A binder for this site has to cover exposed hydrophobic side chains without stranding the acidic groups beside them, which give up water only at a cost. The surface is a helix and its neighbouring loops on a DNA-binding NtrC family response regulator from Alphaproteobacteria, possibly a single domain of that protein.

The target sequence is: MMIDGKRILVVEDEFIVAAMLCDTLEDNGAVPLGPVGRVAEGLTVIAQGGIDAAVLDWNLAGEPGTPLAEALAERGIPFVIATGYGSVEAPFADRPILGKPYISANLIEKLSALF

The starting binder is an antibody Fv: VH: EVQLVESGGGLVQPGGSLRLSCAASGFTLSSYFLNWVRQAPGKGLEWVGEIMSGKQGGTTHYAESVKGRFTISRDDSKNSLYLQMNSLKTEDTAVYYCARSSFTRDGGIWSYTFENPWGQGTTVTVSS VL: DIVMTQTPLSLSVTPGQPASISCKSSQSLDLPLAGSALNWVLQKPGQSPQRLIYEVSNRDSGVPDRFSGSGSGTDFTLKISRVEAEDVGVYYCMQLLKNTTFGQGTKLEIK

Structure prediction before any mutation:
Amino acid sequence: MMIDGKRILVVEDEFIVAAMLCDTLEDNGAVPLGPVGRVAEGLTVIAQGGIDAAVLDWNLAGEPGTPLAEALAERGIPFVIATGYGSVEAPFADRPILGKPYISANLIEKLSALF
Amino acid sequence: EVQLVESGGGLVQPGGSLRLSCAASGFTLSSYFLNWVRQAPGKGLEWVGEIMSGKQGGTTHYAESVKGRFTISRDDSKNSLYLQMNSLKTEDTAVYYCARSSFTRDGGIWSYTFENPWGQGTTVTVSS
Amino acid sequence: DIVMTQTPLSLSVTPGQPASISCKSSQSLDLPLAGSALNWVLQKPGQSPQRLIYEVSNRDSGVPDRFSGSGSGTDFTLKISRVEAEDVGVYYCMQLLKNTTFGQGTKLEIK
Repeated sequence: MMIDGKRILVVEDEFIVAAMLCDTLEDNGAVPLGPVGRVAEGLTVIAQGGIDAAVLDWNLAGEPGTPLAEALAERGIPFVIATGYGSVEAPFADRPILGKPYISANLIEKLSALF
Repeated sequence: EVQLVESGGGLVQPGGSLRLSCAASGFTLSSYFLNWVRQAPGKGLEWVGEIMSGKQGGTTHYAESVKGRFTISRDDSKNSLYLQMNSLKTEDTAVYYCARSSFTRDGGIWSYTFENPWGQGTTVTVSS
Repeated sequence: DIVMTQTPLSLSVTPGQPASISCKSSQSLDLPLAGSALNWVLQKPGQSPQRLIYEVSNRDSGVPDRFSGSGSGTDFTLKISRVEAEDVGVYYCMQLLKNTTFGQGTKLEIK
């Protein structure tokens, strides 16, 4: 697997969805980091380093995800944006988009393409 | 046979404490999220909280009405779920049910849902 | 919290006639890795609750095919094509996306 052994940060505020994402990553040999549901927590984890890629849920219940996307981009960490409605503004409109609803295969495909 | 049996209910004064237990048999408890749901007399169902499986970190989540007062724990080696209730109020009077929820994957599609059966319930009465 | 609103709250039906229960959520219940996080639960008189339908439309084992669930997003419906005496009880929709919440319940009675 292209993601085997990769450390992948999960940014998701809905705990059941976060659990689904982490479990899917583990099943494919990746190491999920977090999960984090708040921007401040995400920035702390990003600052600690050791992240190979991220899955960033664009709709973080009342918090803009932009600071996390900026922090990831500054460090050259590739990421996939998960969104229900496919609307991602510049400068992150060029990132891979994972449209909701998606299945495990779609998630793994998008993440694998980052490597 | 899958079975969930609640116990520990009783009469308690406001401000008091009570500990409920849920004994499980016929399935591997560690694979499931576990839930408490209550029903006040003549009222509908109200979720109290959950404890996730060990694979998911064993994290707990609570309804706002009980946060800070109730604590859910599990002991997978004893096939048991617990609810510690502190600072009880009259509005906590209810039948308390335990239920498991499954977090499973089939064909790359996740499923999260409550499973049958639920427990039979144990009655908590908070009255002065 | 996600608010679940059921209508009607009470339903009195002549045996053999259809019944329909509406459930609306305050936000979408669609899951990114699954179907919609919506179940239907039945509590018969004097009994514990039991799941009737999971993931919108899937009947549990032993549930007659006169029961059907449908919907997506925020709007869901439970239909009983021909109500029978054994169908009496209180029907709840429930969401499993965030901190599970139930609708208020719909009491089904026989006229």

Binder residues are labelled VH or VL, and numbering runs sequentially along each chain, without an antibody scheme. All structures and outcomes here are computed predictions, and none comes from an experiment.

At the start, the VH loops lie along the target helix from F15 to D27, while CDR-L1 reaches target Y102 and I103.

The first variant carries VL L33D in CDR-L1. The leucine rests against target M20, L21, Y102 and I103, with a backbone hydrogen bond to Y102. The complex bearing this change is predicted to be tighter than the starting one, so it becomes the running best. The aspartate touches target I103 and hydrogen-bonds to the side chain and backbone of S104. These bonds plausibly repay the lost hydrophobic contact and a lost bond from VH W110 to target T24.

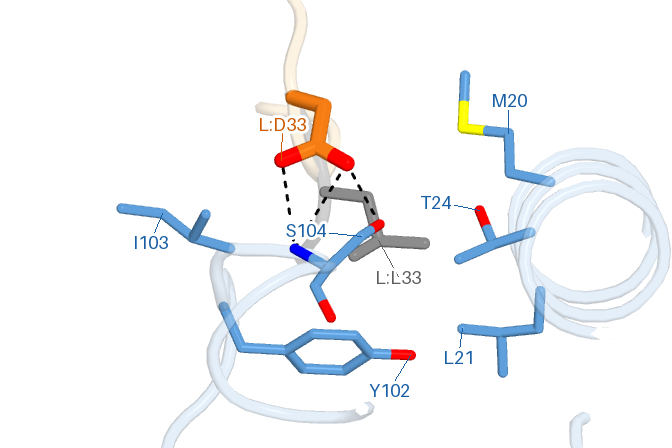
VL L33D, with the old side chain gray, the new one orange, and target residues including M20, Y102, I103 and S104 blue. In every panel, a dashed line is a polar contact in that particular model; the description keeps to bonds found in a majority of the models.

VL D33M replaces that aspartate, the partner of target S104. If it is introduced, binding is expected to stay about the same, and the aspartate remains. Methionine lies against target M20, L21 and Y102 through S104, and its backbone bonds to Y102. In this setting, flexible hydrophobic packing seems an even trade for polar bonds.

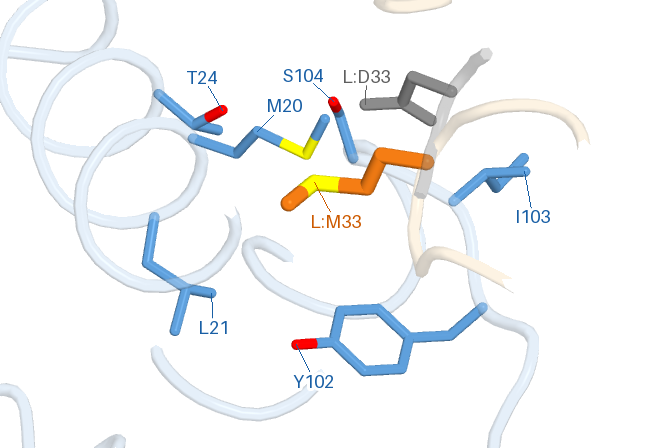
VL D33M beside target M20, L21, Y102, I103 and S104.

The next variant pairs VH Q56Y in CDR-H2 with VL P32M. The glutamine grazes target A19, and the proline meets V17, M20 and Y102. Against the target, this variant is predicted to perform better than the running best, and both changes are kept. The tyrosine covers target A19 and hydrogen-bonds to D23, while the methionine spreads over M20, L21, T24, Y102 and S104. Either broader contact could account for the gain.

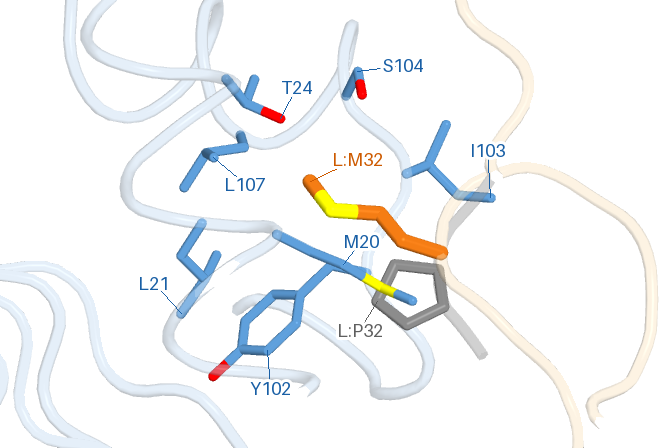
VL P32M among target M20, L21, T24, Y102 and S104.

VL D33T comes with VL L97V in CDR-L3. The aspartate now bonds to target S104 and, backbone to backbone, to Y102; the leucine brushes I16 and V17. The computed verdict is greatly reduced binding. Threonine only skims target M20, and valine hardly reaches E14. Losing the bonds to the target loop is a likely cause, although the valine may share the blame.

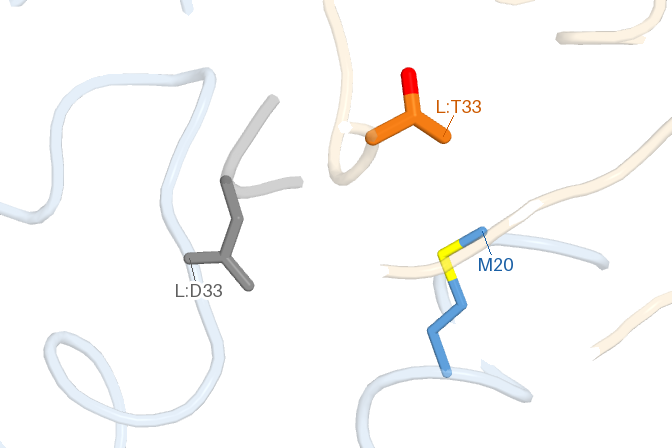
VL D33T near target M20, with the old binder laid onto the new pose.

Consider VH R105T and VH W110I, both in CDR-H3, together with VL K98R. The arginine forms a salt bridge with target D27 and hydrogen bonds with T24 and S104; the tryptophan covers M20 and D23; the lysine touches E14. With these changes, predicted affinity decreases. Threonine touches target D23 and hydrogen-bonds to D27, isoleucine retains only M20, and the new VL arginine pairs with D13 and E14. Those added salt bridges apparently cannot offset the losses in CDR-H3.

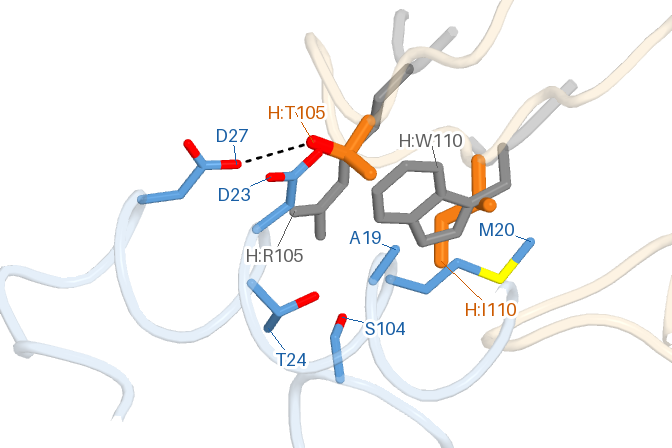
VH R105T and VH W110I facing target M20, D23, T24 and D27.

VL D33L alone puts the starting leucine in place of the aspartate that bonds to target Y102 and S104. The modelled complex is likely far looser than with the running best. No reliable bound arrangement emerges, so there are no new contacts to interpret. The aspartate's bonds may matter especially when its neighbour is VL M32.

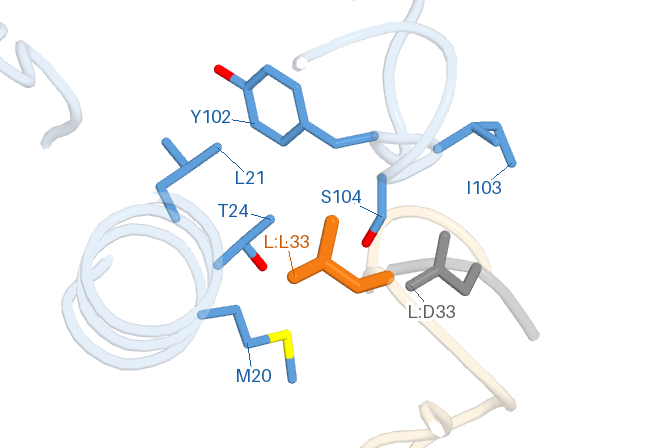
VL D33L laid onto the earlier design's pose, near target M20, Y102, I103 and S104.

VH W110I now appears by itself, removing the ring that lies over target M20 and D23. If it is introduced, binding is expected to weaken. Isoleucine holds target M20 but loses D23, and a new salt bridge from VH K55 to target E26 does not make up the difference. A small branched side chain probably cannot cover the helix as the broad indole does.

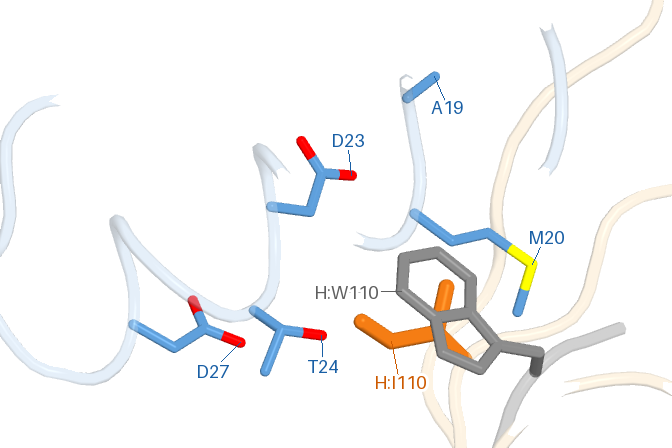
VH W110I beside target A19, M20, D23 and T24.

VH Y112M changes a CDR-H3 tyrosine that leans on target I16. This variant is predicted to perform worse than the running best. Methionine still touches I16, but VH R105 and VL M32 both lose contact with target S104. The rigid ring may help position the surrounding loops.

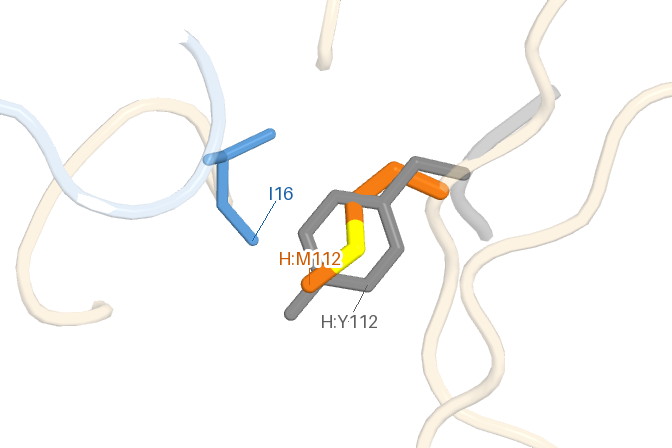
VH Y112M next to target I16.

VH Y56I and VH R105L replace the tyrosine on target A19 and D23 and the arginine that engages T24, D27 and S104. The predicted verdict is reduced binding. Isoleucine keeps only target A19, and leucine finds no lasting partner. Neither side chain can hydrogen-bond to a carboxylate, which suggests a poor match to this acidic stretch, though their effects cannot be separated.

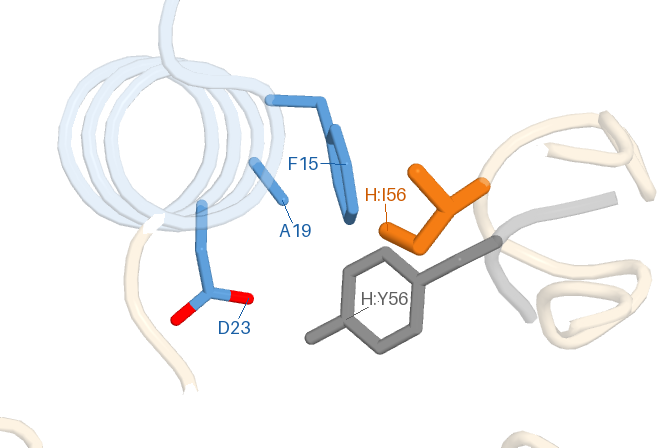
VH Y56I with target F15, A19 and D23.

VH R105K and VL D33N alter the same arginine, paired with target D27, and the aspartate bonded to Y102 and S104. With this pair, affinity is expected to fall. Lysine preserves the salt bridge but not the hydrogen bonds to target T24 and S104. Asparagine keeps the bonds to S104 but loses the backbone link to Y102. Either loss could matter, since similar side chains still differ in bonding geometry.

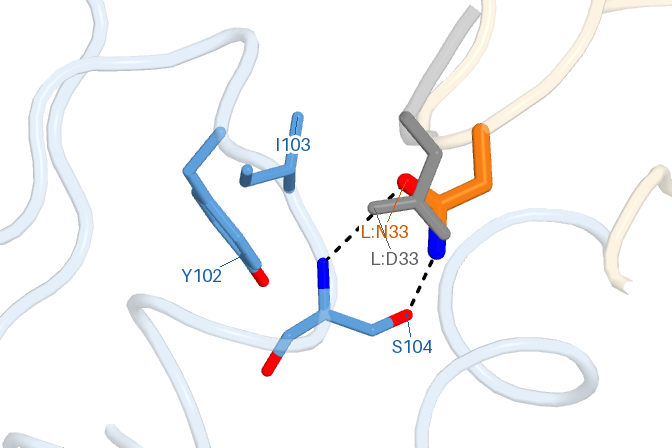
VL D33N alongside target Y102, I103 and S104.

VL N99G removes a CDR-L3 side chain that has no persistent contact with the target. The resulting complex is predicted to be tighter than with the running best, and the change is carried forward. Glycine makes only glancing contact with target F15, too little to explain the gain. Extra room or backbone freedom may let the loop settle.

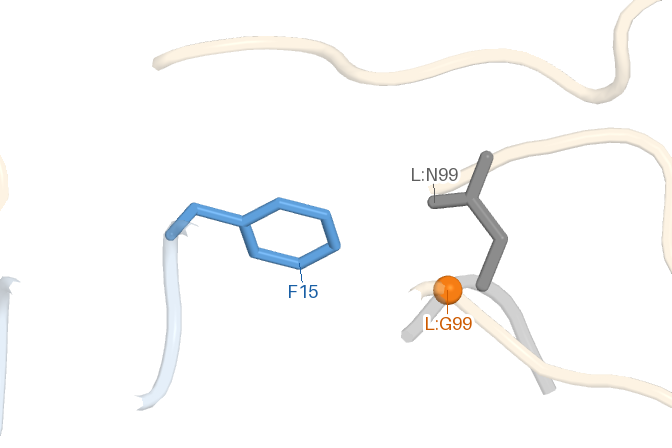
VL N99G near target F15.

VL M32L exchanges the methionine that spans target M20, L21, T24, Y102 and S104. If leucine is introduced, modelled binding weakens. It touches only target P101, while VH F33 and VH F103 lose target I16. The branched side chain seems unable to follow methionine's path, and new contacts from VH Y56 and VH W110 apparently do not compensate.

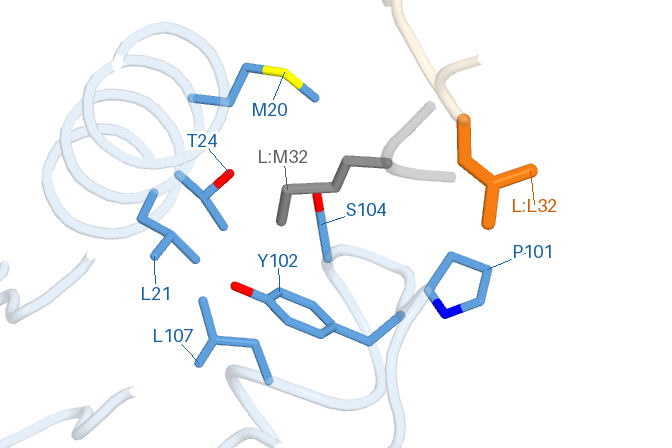
VL M32L among target M20, L21, T24, P101 and Y102.

VL L31N accompanies VL D33L. The old leucine sits on target M20, and the aspartate bonds to Y102 and S104. Against the target, this variant is predicted to perform far worse than the running best. Asparagine makes no stable contact, the new leucine meets target I16 and M20, and VL M32 loses target L21 and T24. This echoes VL D33L alone, so the cost of the asparagine is uncertain.

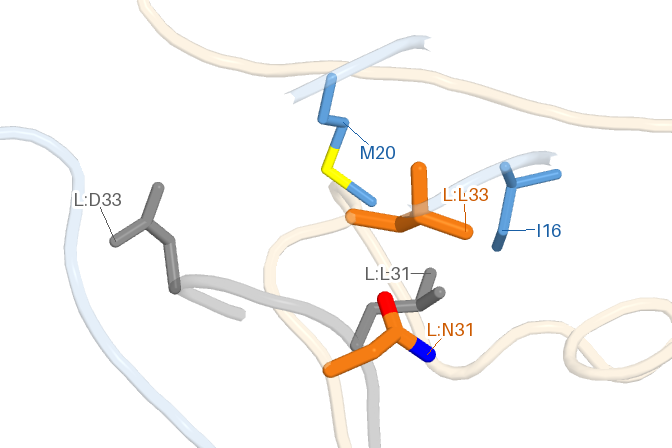
VL D33L and VL L31N near target I16 and M20, with the old binder laid onto the new pose.

VL M32P, D33L and A34L change consecutive residues. The methionine spans the patch around target M20 and Y102, the aspartate bonds to Y102 and S104, and the alanine has no regular partner. The computed verdict is improved binding, and this becomes the running best. Proline meets target P101, VL L33 lightly touches target M20 and I103, and VL L34 covers target I16 and M20. VH F33 and VH W47 also gain contact with target F15. Proline may reshape the loop so that hydrophobic packing replaces the polar attachment, but no single change can take the credit.

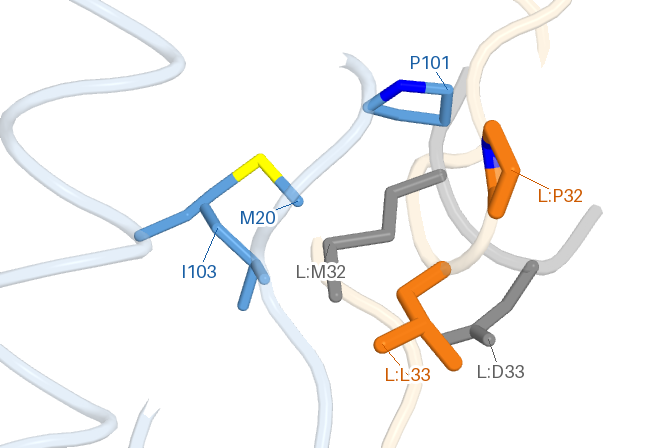
VL M32P and VL D33L with target M20, P101 and I103, the old binder laid onto the new pose.

Another variant combines VH G57P, VH F103Y and VL P32L. The glycine skims target G34 and P35, the phenylalanine covers I16, A19 and M20, and the proline rests on P101. With these changes, predicted affinity drops sharply. The binder shifts: VH P57 has no steady partner, the tyrosine gives up target I16 and hydrogen-bonds to D23, and the leucine meets K100 and Y102. VH F33 and VH W47 lose target F15. Altered backbone constraints or the added hydroxyl could each disturb the fit.

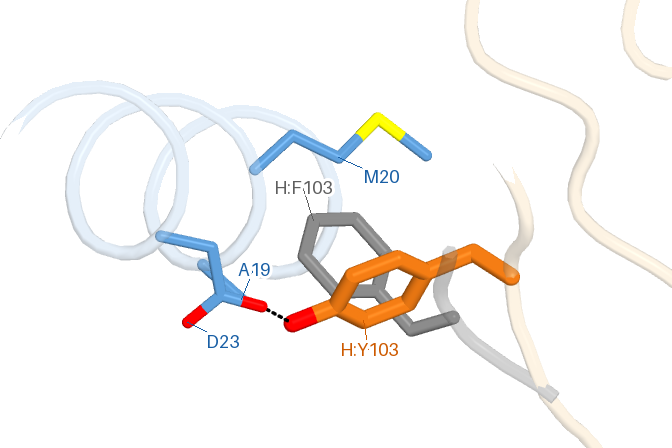
VH F103Y with target A19, M20 and D23, the old binder laid onto the new pose.

VH R105I, W110F and Y112H all fall in CDR-H3. The arginine pairs with target D27, the tryptophan covers M20 and bonds to D23, and the tyrosine touches F15 and I16. The complex is predicted to be far looser than with the running best. Its structure is too uncertain to assign contacts, but losing a positive charge while shrinking both rings plausibly undermines the hold on the helix.

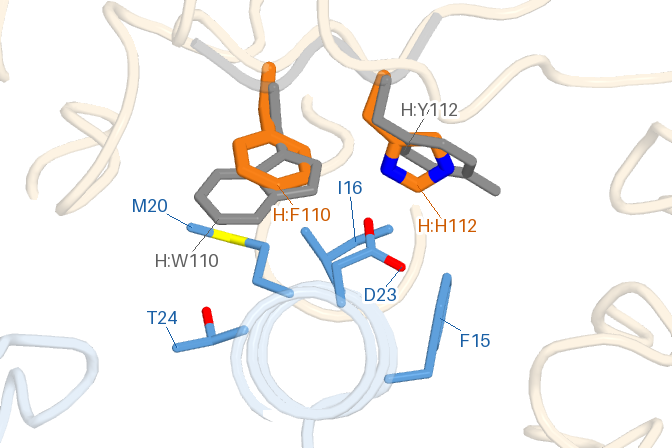
VH W110F and VH Y112H laid onto the earlier design's pose, near target F15, I16, M20 and D23.

The best design overall is the variant that introduces VL M32P, D33L and A34L, and it is predicted to bind far better than the start. Because VL P32 and L33 are the starting residues, its net changes are VH Q56Y, VL A34L and VL N99G.

Its sequence is: VH: EVQLVESGGGLVQPGGSLRLSCAASGFTLSSYFLNWVRQAPGKGLEWVGEIMSGKYGGTTHYAESVKGRFTISRDDSKNSLYLQMNSLKTEDTAVYYCARSSFTRDGGIWSYTFENPWGQGTTVTVSS VL: DIVMTQTPLSLSVTPGQPASISCKSSQSLDLPLLGSALNWVLQKPGQSPQRLIYEVSNRDSGVPDRFSGSGSGTDFTLKISRVEAEDVGVYYCMQLLKGTTFGQGTKLEIK

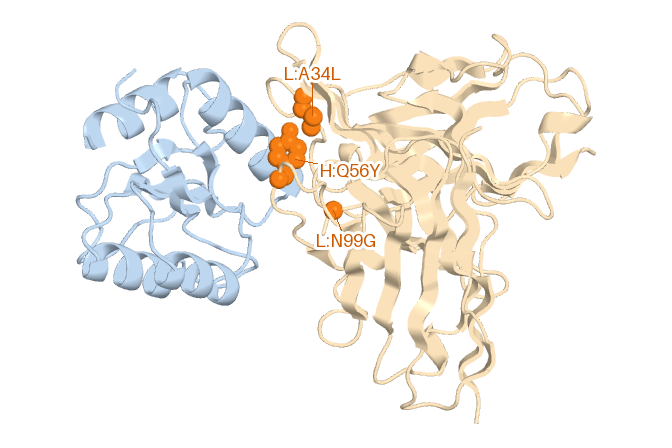
The whole final complex, with the target pale blue, the binder pale orange, and side chains that differ from the start as orange spheres.

The predictions favor broad hydrophobic cover over target F15, I16, A19 and M20. VH F33, W47 and M52 gather around target F15, while VH F103, W110 and Y112 join VL L31 and L34 over the rest. Large aromatics at VH 110 and 112 have the most direct support, since a single non-aromatic replacement at either lowers predicted binding. Along the acidic edge of target D23, E26 and D27, the favored partners are positive charges and hydrogen-bond donors: VH K55, Y56 and R105.

In VL, the predictions favor glycine at 99 and a CDR-L1 whose residues suit one another. VL M32 goes with D33, which bonds to target S104, whereas VL P32, L33 and L34 together do better still. They argue against leucine at VL 32, leucine at VL 33 beside M32, smaller side chains in place of the CDR-H3 aromatics, and purely aliphatic groups at the VH positions that bond to the target's carboxylates.